A binder for this site on a salivary secreted peptide from Ditrysia must cover two kinds of surface at once: a helix rich in leucine and valine, and adjoining loops and strands where aromatic rings lie among polar side chains and backbone groups. The starting design is a 64-residue minibinder with two helices joined by a loop.

Target sequence: MKLYILGLLLAVVVATECGHTFMGTNVMRRQAHHAKAKFAANTFSKRIEYVSYTIPNSHNQSIQGILAYDLTNSGASANVTSGGLGFNHVTLRLKSDRGKRLQYDIYIYV

Starting binder: DILIIIIIKMAKKLIRLKKELEKGIKQGPPENFQKNKQLNTEIKKLKKELKKKIKILIIKIINN

Predicted complex (target, then binder):
Amino acid sequence: MKLYILGLLLAVVVATECGHTFMGTNVMRRQAHHAKAKFAANTFSKRIEYVSYTIPNSHNQSIQGILAYDLTNSGASANVTSGGLGFNHVTLRLKSDRGKRLQYDIYIYV
Amino acid sequence: DILIIIIIKMAKKLIRLKKELEKGIKQGPPENFQKNKQLNTEIKKLKKELKKKIKILIIKIINN
């Protein structure tokens, strides 16, 4: 009855997890970096990894767009821990669900 | 009850938005950046609101 409805709703919330990160824009911007980040799962814990990018020879260039697309379609996350939009560099902390691998497709626009 | 109706409507919308986002990403992540960003933001906001209303429903069930 009400418990079955609640259980179904919680399943919908879990099934709609997505770990993508979209920051800024790529409109009229150059794709300065494209890389895939793949890391194996830890058996009993989350996998946490840091990935960084710095604009080479950054004469008045700054990051205007960041796309971190989660290829696992899970509860993974990608968060800026240093730099980011308006900076010439960015560090992303990539975190998986427990026992799940990390797999991100990352695009940087300047 | 009205709360349950609202929650079901939100859950249906969430499923639809997730499917739309998956479709847009399959066309290529960079090609639909702005559209996919808007969908992702809307999904996150809707999920947050849905969780709040589910908490209220849980409290009502416990208090009965």

All structures and effects on binding are computed estimates, untested by experiment. Each round makes one or more swaps in the incumbent, the best binder so far, and is judged against it.

The isoleucine 58 to leucine variant is predicted to bind about as well as the starting design. Either isomer packs from the binder's second helix against the target's Leu6, so this contact appears indifferent to where the side chain branches. The starting design remains the incumbent.

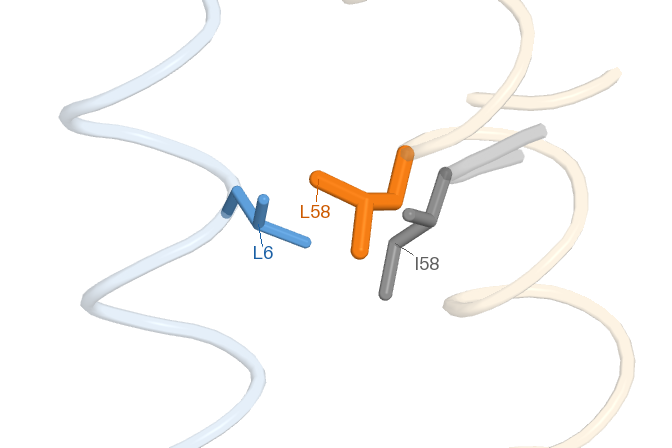
Isoleucine 58 to leucine beside the target's Leu6, with the old side chain in gray, the new one in orange and target residues in blue. In every panel, a dashed line is a polar contact in that particular model; the text counts only contacts that most of the models share.

As a result of swapping lysine 47 to arginine, also in the second helix, predicted affinity is gained. Lysine packs on the target's Val13 and Thr16, hydrogen-bonds to the Thr16 backbone and forms a salt bridge with Glu17. Arginine trades the salt bridge for packing on Glu17 and adds hydrogen bonds to the Val13 backbone and Thr16 side chain. Its guanidinium group, with several donors, probably suits this end of the target helix. The binder's Ile43 also reaches the target's Cys18, and the swap is kept.

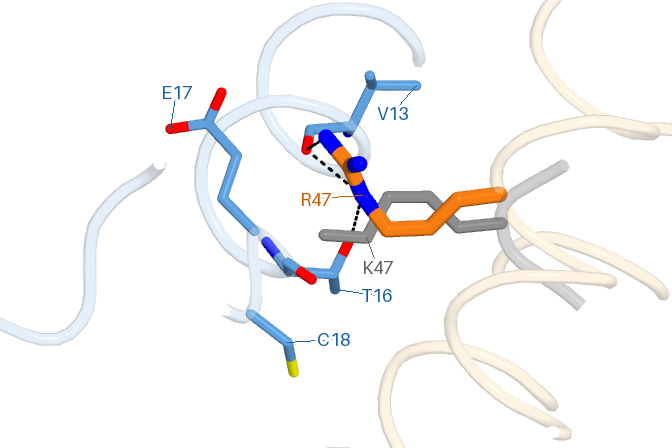
Lysine 47 to arginine with the target's Val13, Thr16, Glu17 and Cys18.

In the computational screen, combining isoleucine 7 to arginine, glutamine 34 to glutamate and lysine 44 to aspartate leaves binding essentially unchanged. Arg7 still packs on the target's Leu9, and Glu34 preserves a hydrogen bond to its Thr25. The short Asp44 loses lysine's bond to the target's His20 backbone, and the binder's Arg47 loses its bond to the Thr16 backbone. New packing along the target helix may compensate. The incumbent stays.

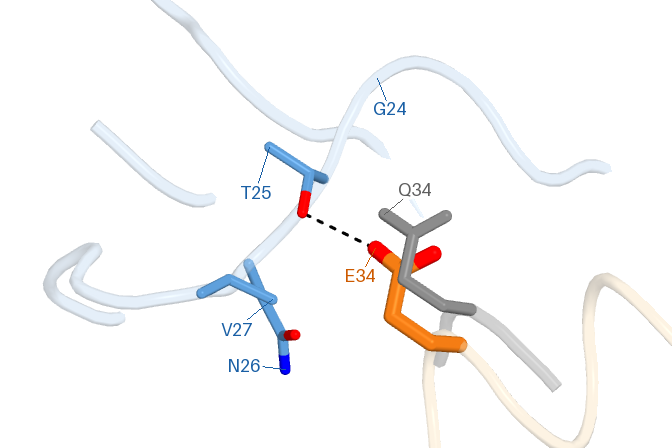
Glutamine 34 to glutamate with target residues Gly24 through Val27.

The variant carrying phenylalanine 33 to leucine, isoleucine 58 to leucine and isoleucine 61 to alanine is predicted to bind worse and is dropped. In the binder's loop, Phe33 spans the target's Gly24, Thr25, Asn26, Leu67 and Tyr109. Leucine gains a backbone hydrogen bond to Asn26 but misses Gly24 and Tyr109. Leu58 is neutral alone and Ala61 removes only marginal contact, so the missing ring is the likeliest cause, though it is not isolated.

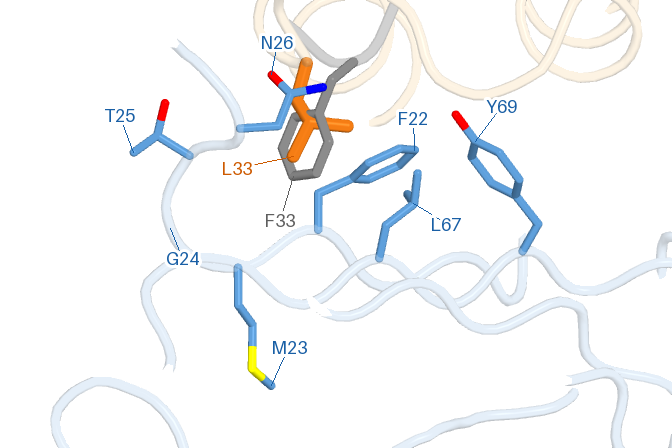
Phenylalanine 33 to leucine among the target's Phe22, Gly24, Thr25, Asn26 and Leu67.

With lysine 18 to methionine, lysine 44 to glycine and isoleucine 61 to leucine, predicted affinity is lost. Met18, in the first helix, still packs on the target's Thr16, but leaves Cys18 and cannot replace lysine's hydrogen bond to the Glu17 backbone. Gly44 gives up the bond to the target's His20 and may loosen the second helix. Leu61 settles against the target's Lys2, apparently too little to compensate, and none of the swaps is kept.

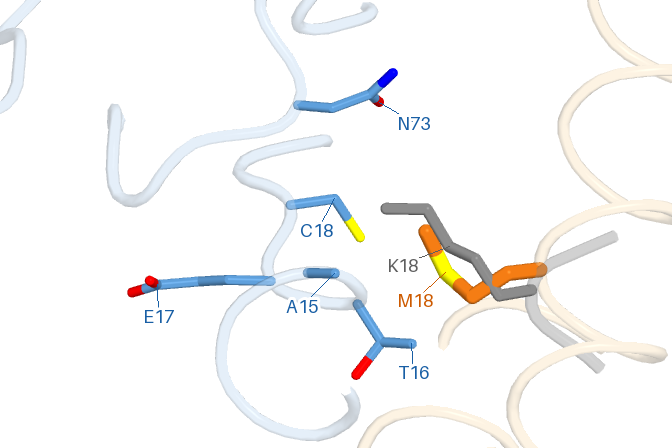
Lysine 18 to methionine near the target's Thr16, Glu17 and Cys18.

Swapping glutamate 22 to tyrosine is predicted to weaken binding. In this comparison both side chains only graze the target's Asn73 from the first helix, so the ring finds no new surface. The contacts do not explain the decline, and Glu22 stays.

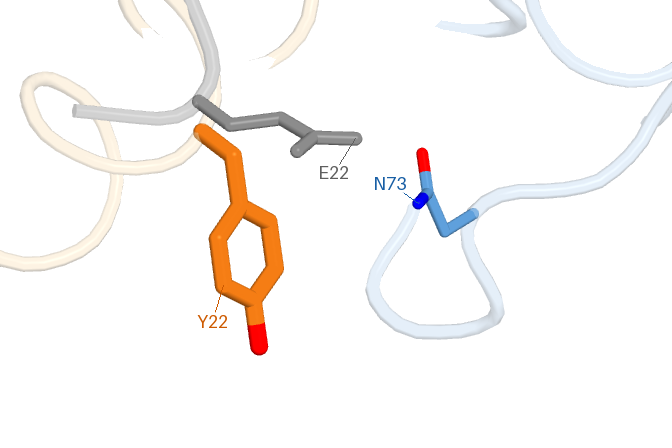
Glutamate 22 to tyrosine near the target's Asn73.

The leucine 57 to phenylalanine variant is expected to bind about as well as the incumbent. Leucine, late in the second helix, only brushes the target's Leu9, whereas the larger ring packs on its Lys2 and Leu6. The added contact brings no clear advantage, and the swap is not adopted in this round.

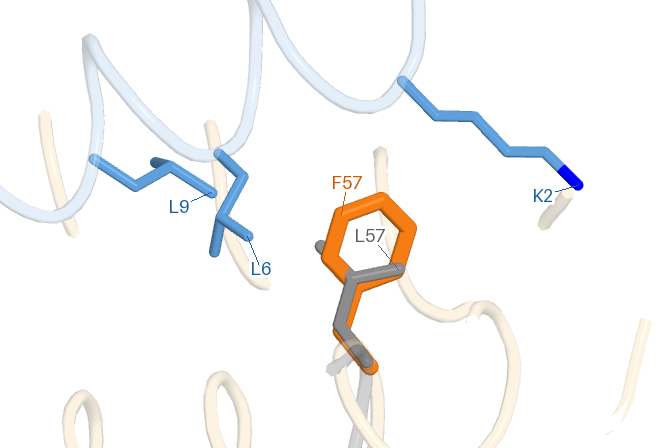
Leucine 57 to phenylalanine with the target's Lys2, Leu6 and Leu9.

Combining isoleucine 15 to leucine, asparagine 40 to aspartate and leucine 57 to phenylalanine yields a gain in modeled affinity. Leu15 and Asp40 retain their predecessors' packing on the target's Val12 and Phe22, respectively, and Phe57 again covers its Lys2 and Leu6. The binder's Lys18 adds a hydrogen bond to the target's Ala15 backbone, while Arg47 loses its bond to the Thr16 backbone. Since Phe57 is neutral alone, the gain presumably involves the other swaps or the combination. All three are carried forward.

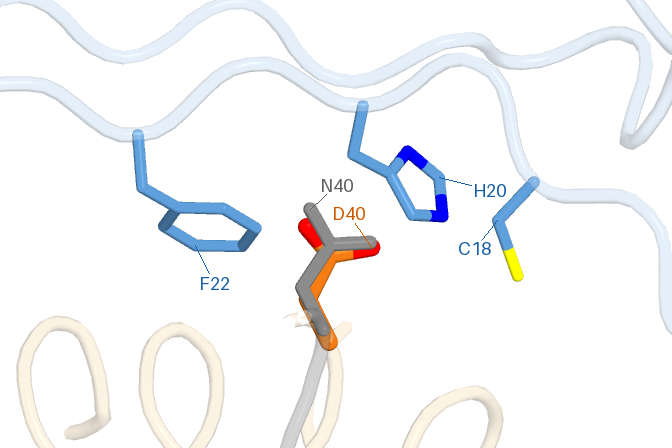
Asparagine 40 to aspartate with the target's Cys18, His20 and Phe22.

Together, leucine 15 to asparagine, arginine 47 to tyrosine and isoleucine 61 to glutamate are predicted to weaken binding sharply. Asn15 leaves the target's Val12, and Glu61 hardly reaches its Lys2. Tyr47 retains packing on the target's Glu17 but forfeits arginine's hydrogen bond to the Val13 backbone and its packing on Val13 and Thr16. Contact erodes all along the target helix, so no single swap can be blamed here. The incumbent stands.

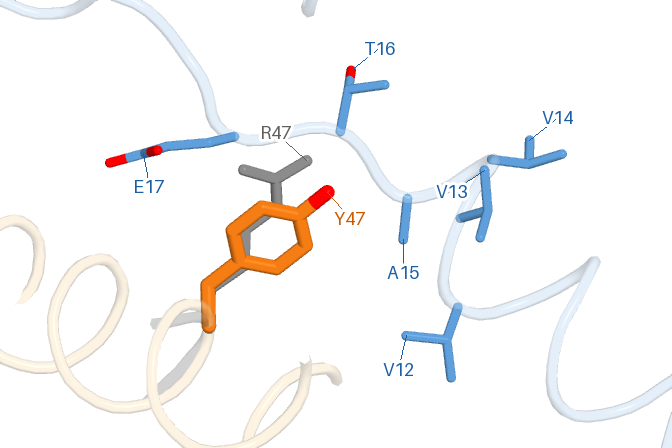
Arginine 47 to tyrosine along target residues Val12 through Glu17.

The variant with leucine 14 to threonine, lysine 18 to methionine and aspartate 40 to isoleucine is predicted to bind far worse and is discarded. In the incumbent, Leu14 and Lys18 pack on the target's Thr16, Lys18 bonds to the Ala15 and Glu17 backbones, and Asp40 rests on Phe22. The variant cannot be placed reliably on the target, so its contacts are unknown. Met18 again removes a hydrogen-bond donor, but its share of the loss is uncertain.

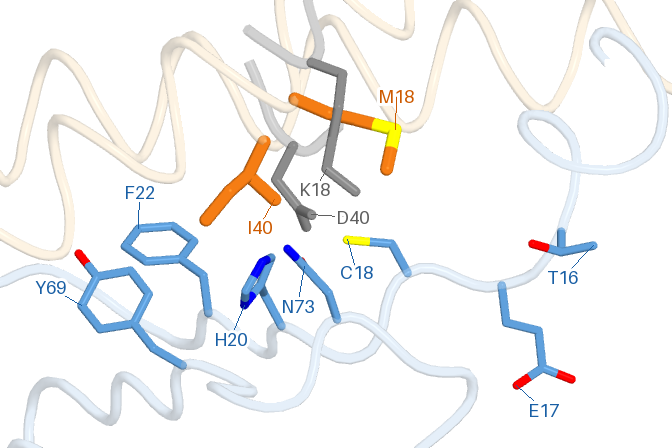
Aspartate 40 to isoleucine and lysine 18 to methionine, with the target's Thr16, Glu17, His20 and Phe22.

As a result of leucine 15 to asparagine alone, much predicted affinity is lost. The binder shifts, moving this first-helix residue from the target's Val12 to Val14. The binder's Ile7 and Leu14 also come away from the target's Leu9 and Thr16. A polar amide with low helix propensity is plausibly ill suited to this nonpolar face, and it could account for much of the loss in the earlier Asn15 combination. Leu15 stays.

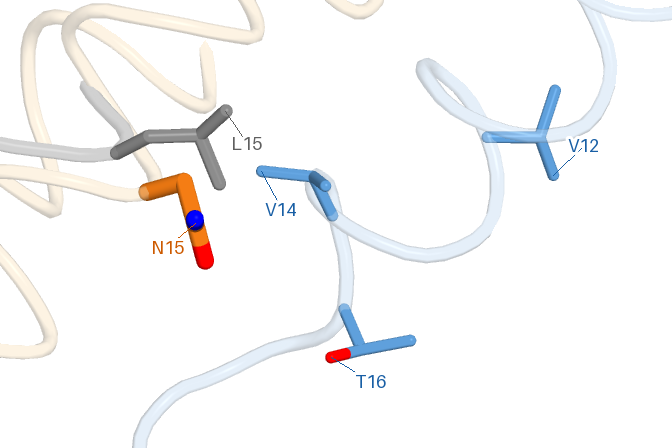
Leucine 15 to asparagine with the target's Val12, Val14 and Thr16.

Swapping isoleucine 7 to threonine, leucine 15 to alanine and lysine 44 to arginine is predicted to leave binding about level. Thr7 keeps contact with the target's Leu9, and Arg44 bonds to the backbone of its Cys18 as well as His20. Ala15 gives up the target's Val12, which the binder's Leu14 now covers. This suggests that asparagine's cost reflects its chemistry more than the loss of leucine's bulk. The incumbent is unchanged.

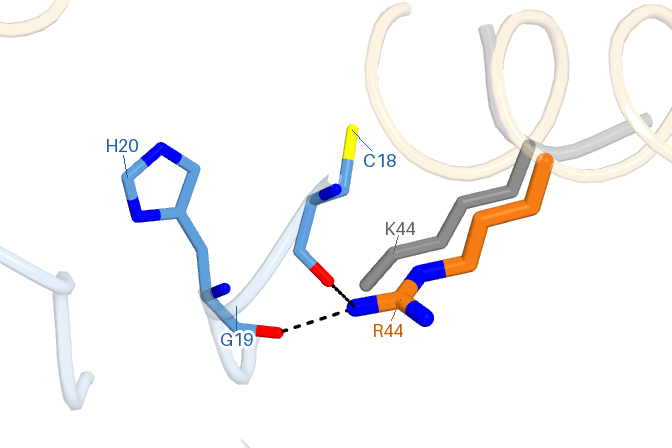
Lysine 44 to arginine with the target's Cys18, Gly19 and His20.

The variant with only isoleucine 7 to threonine is predicted to bind better and becomes the incumbent. Both β-branched side chains pack from the first helix on the target's Leu9. Elsewhere, the binder's Ile54 gains the target's Leu10, while Gln34 and Ile61 lose its Thr25 and Lys2, respectively. These mixed changes do not clearly explain the improvement. Its absence in the preceding round suggests that the accompanying swaps mask it.

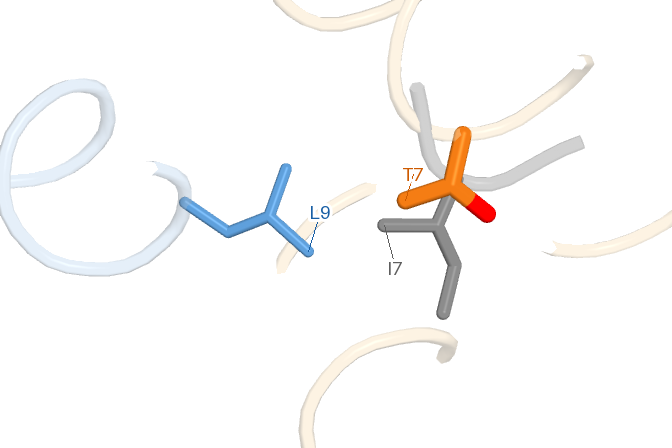
Isoleucine 7 to threonine against the target's Leu9.

With leucine 14 to threonine, leucine 21 to phenylalanine and proline 29 to phenylalanine, modeled affinity falls steeply. Thr14 still meets the target's Thr16, and Phe21 adds its Phe22 to an existing His20 contact. In the binder's loop, however, Pro29 packs on the target's Leu67, Tyr69 and Tyr107, and phenylalanine retains only Leu67. Losing proline's rigidity and its fit against the tyrosines may be responsible, although Thr14 also appears in an earlier large loss. The swaps are dropped.

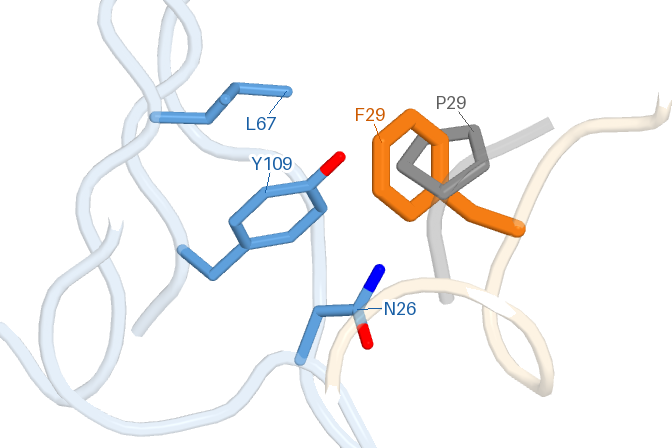
Proline 29 to phenylalanine near the target's Asn26, Leu67 and Tyr109, with the old binder laid onto the new pose.

In the screen, leucine 15 to phenylalanine, glutamate 22 to aspartate and lysine 60 to glutamate are together predicted to strengthen binding. Phe15 only skims the target's Ala15 and Thr16, leaving Val12 to the binder's Leu14. Asp22 remains marginal to the target's Asn73, and position 60 has no lasting contact before or after. The binder's Lys18 loses its bonds to the target backbone but packs on Cys18, and its Asn32 reaches the target's Val27. The gain may be indirect and cannot be assigned to one swap. All three are kept.

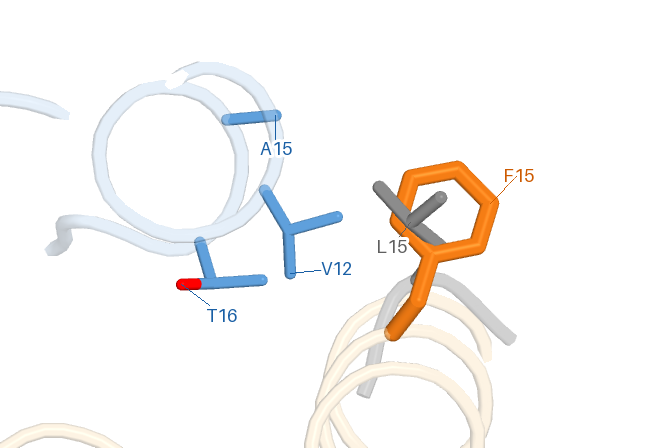
Leucine 15 to phenylalanine with the target's Val12, Ala15 and Thr16.

The variant combining proline 29 to glutamate, arginine 47 to lysine and isoleucine 58 to arginine is predicted to bind worse. Glu29 broadens contact from the target's Tyr107 to Leu67 and Tyr69, hydrogen-bonding to the latter, but the binder's nearby Asn32 and Phe33 lose contacts. Lys47 restores the salt bridge with the target's Glu17 at the expense of bonds to the Val13 backbone and Thr16 side chain. Arg58 still packs on the target's Leu6. The result agrees with the earlier preference for Arg47, without isolating it, and the incumbent stands.

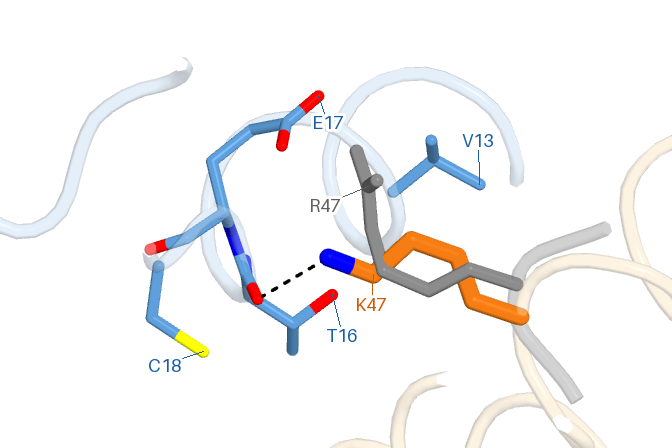
Arginine 47 to lysine with the target's Val13, Thr16, Glu17 and Cys18.

The best design overall carries Thr7, Phe15, Asp22, Asp40, Arg47, Phe57 and Glu60. It is predicted to bind far better than the starting design, with a confidently modeled interface.

Final binder: DILIIITIKMAKKLFRLKKELDKGIKQGPPENFQKNKQLDTEIKKLRKELKKKIKIFIIEIINN

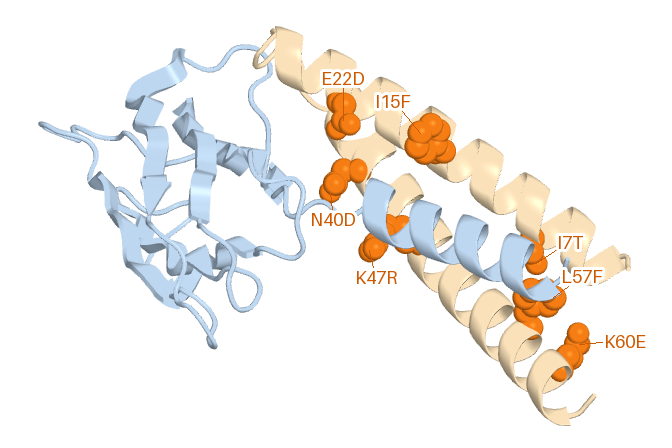
The whole final complex, with the target in pale blue, the binder in pale orange and side chains that differ from the start as orange spheres.

Against this target, the predictions favor a largely nonpolar face along the target helix, supplied by the binder's Leu14, Leu50, Ile54, Phe57, Ile58 and Ile61, with polar anchors where that helix ends. The best-supported choices, each isolated by a single swap, are arginine at 47, which hydrogen-bonds to the target's Val13 and Thr16, and threonine at 7, against its Leu9. Combined swaps suggest keeping lysine at 18, a compact proline at 29 beside the target's Tyr107, and an aromatic ring at 33 between its Phe22, Asn26, Leu67 and Tyr109. Position 15 accepts nonpolar side chains of varied size.

The predictions disfavor asparagine at 15 and tyrosine at 22, and, less certainly, threonine at 14, methionine at 18 and replacement of Pro29 or Phe33. Added contact alone does not ensure a predicted gain.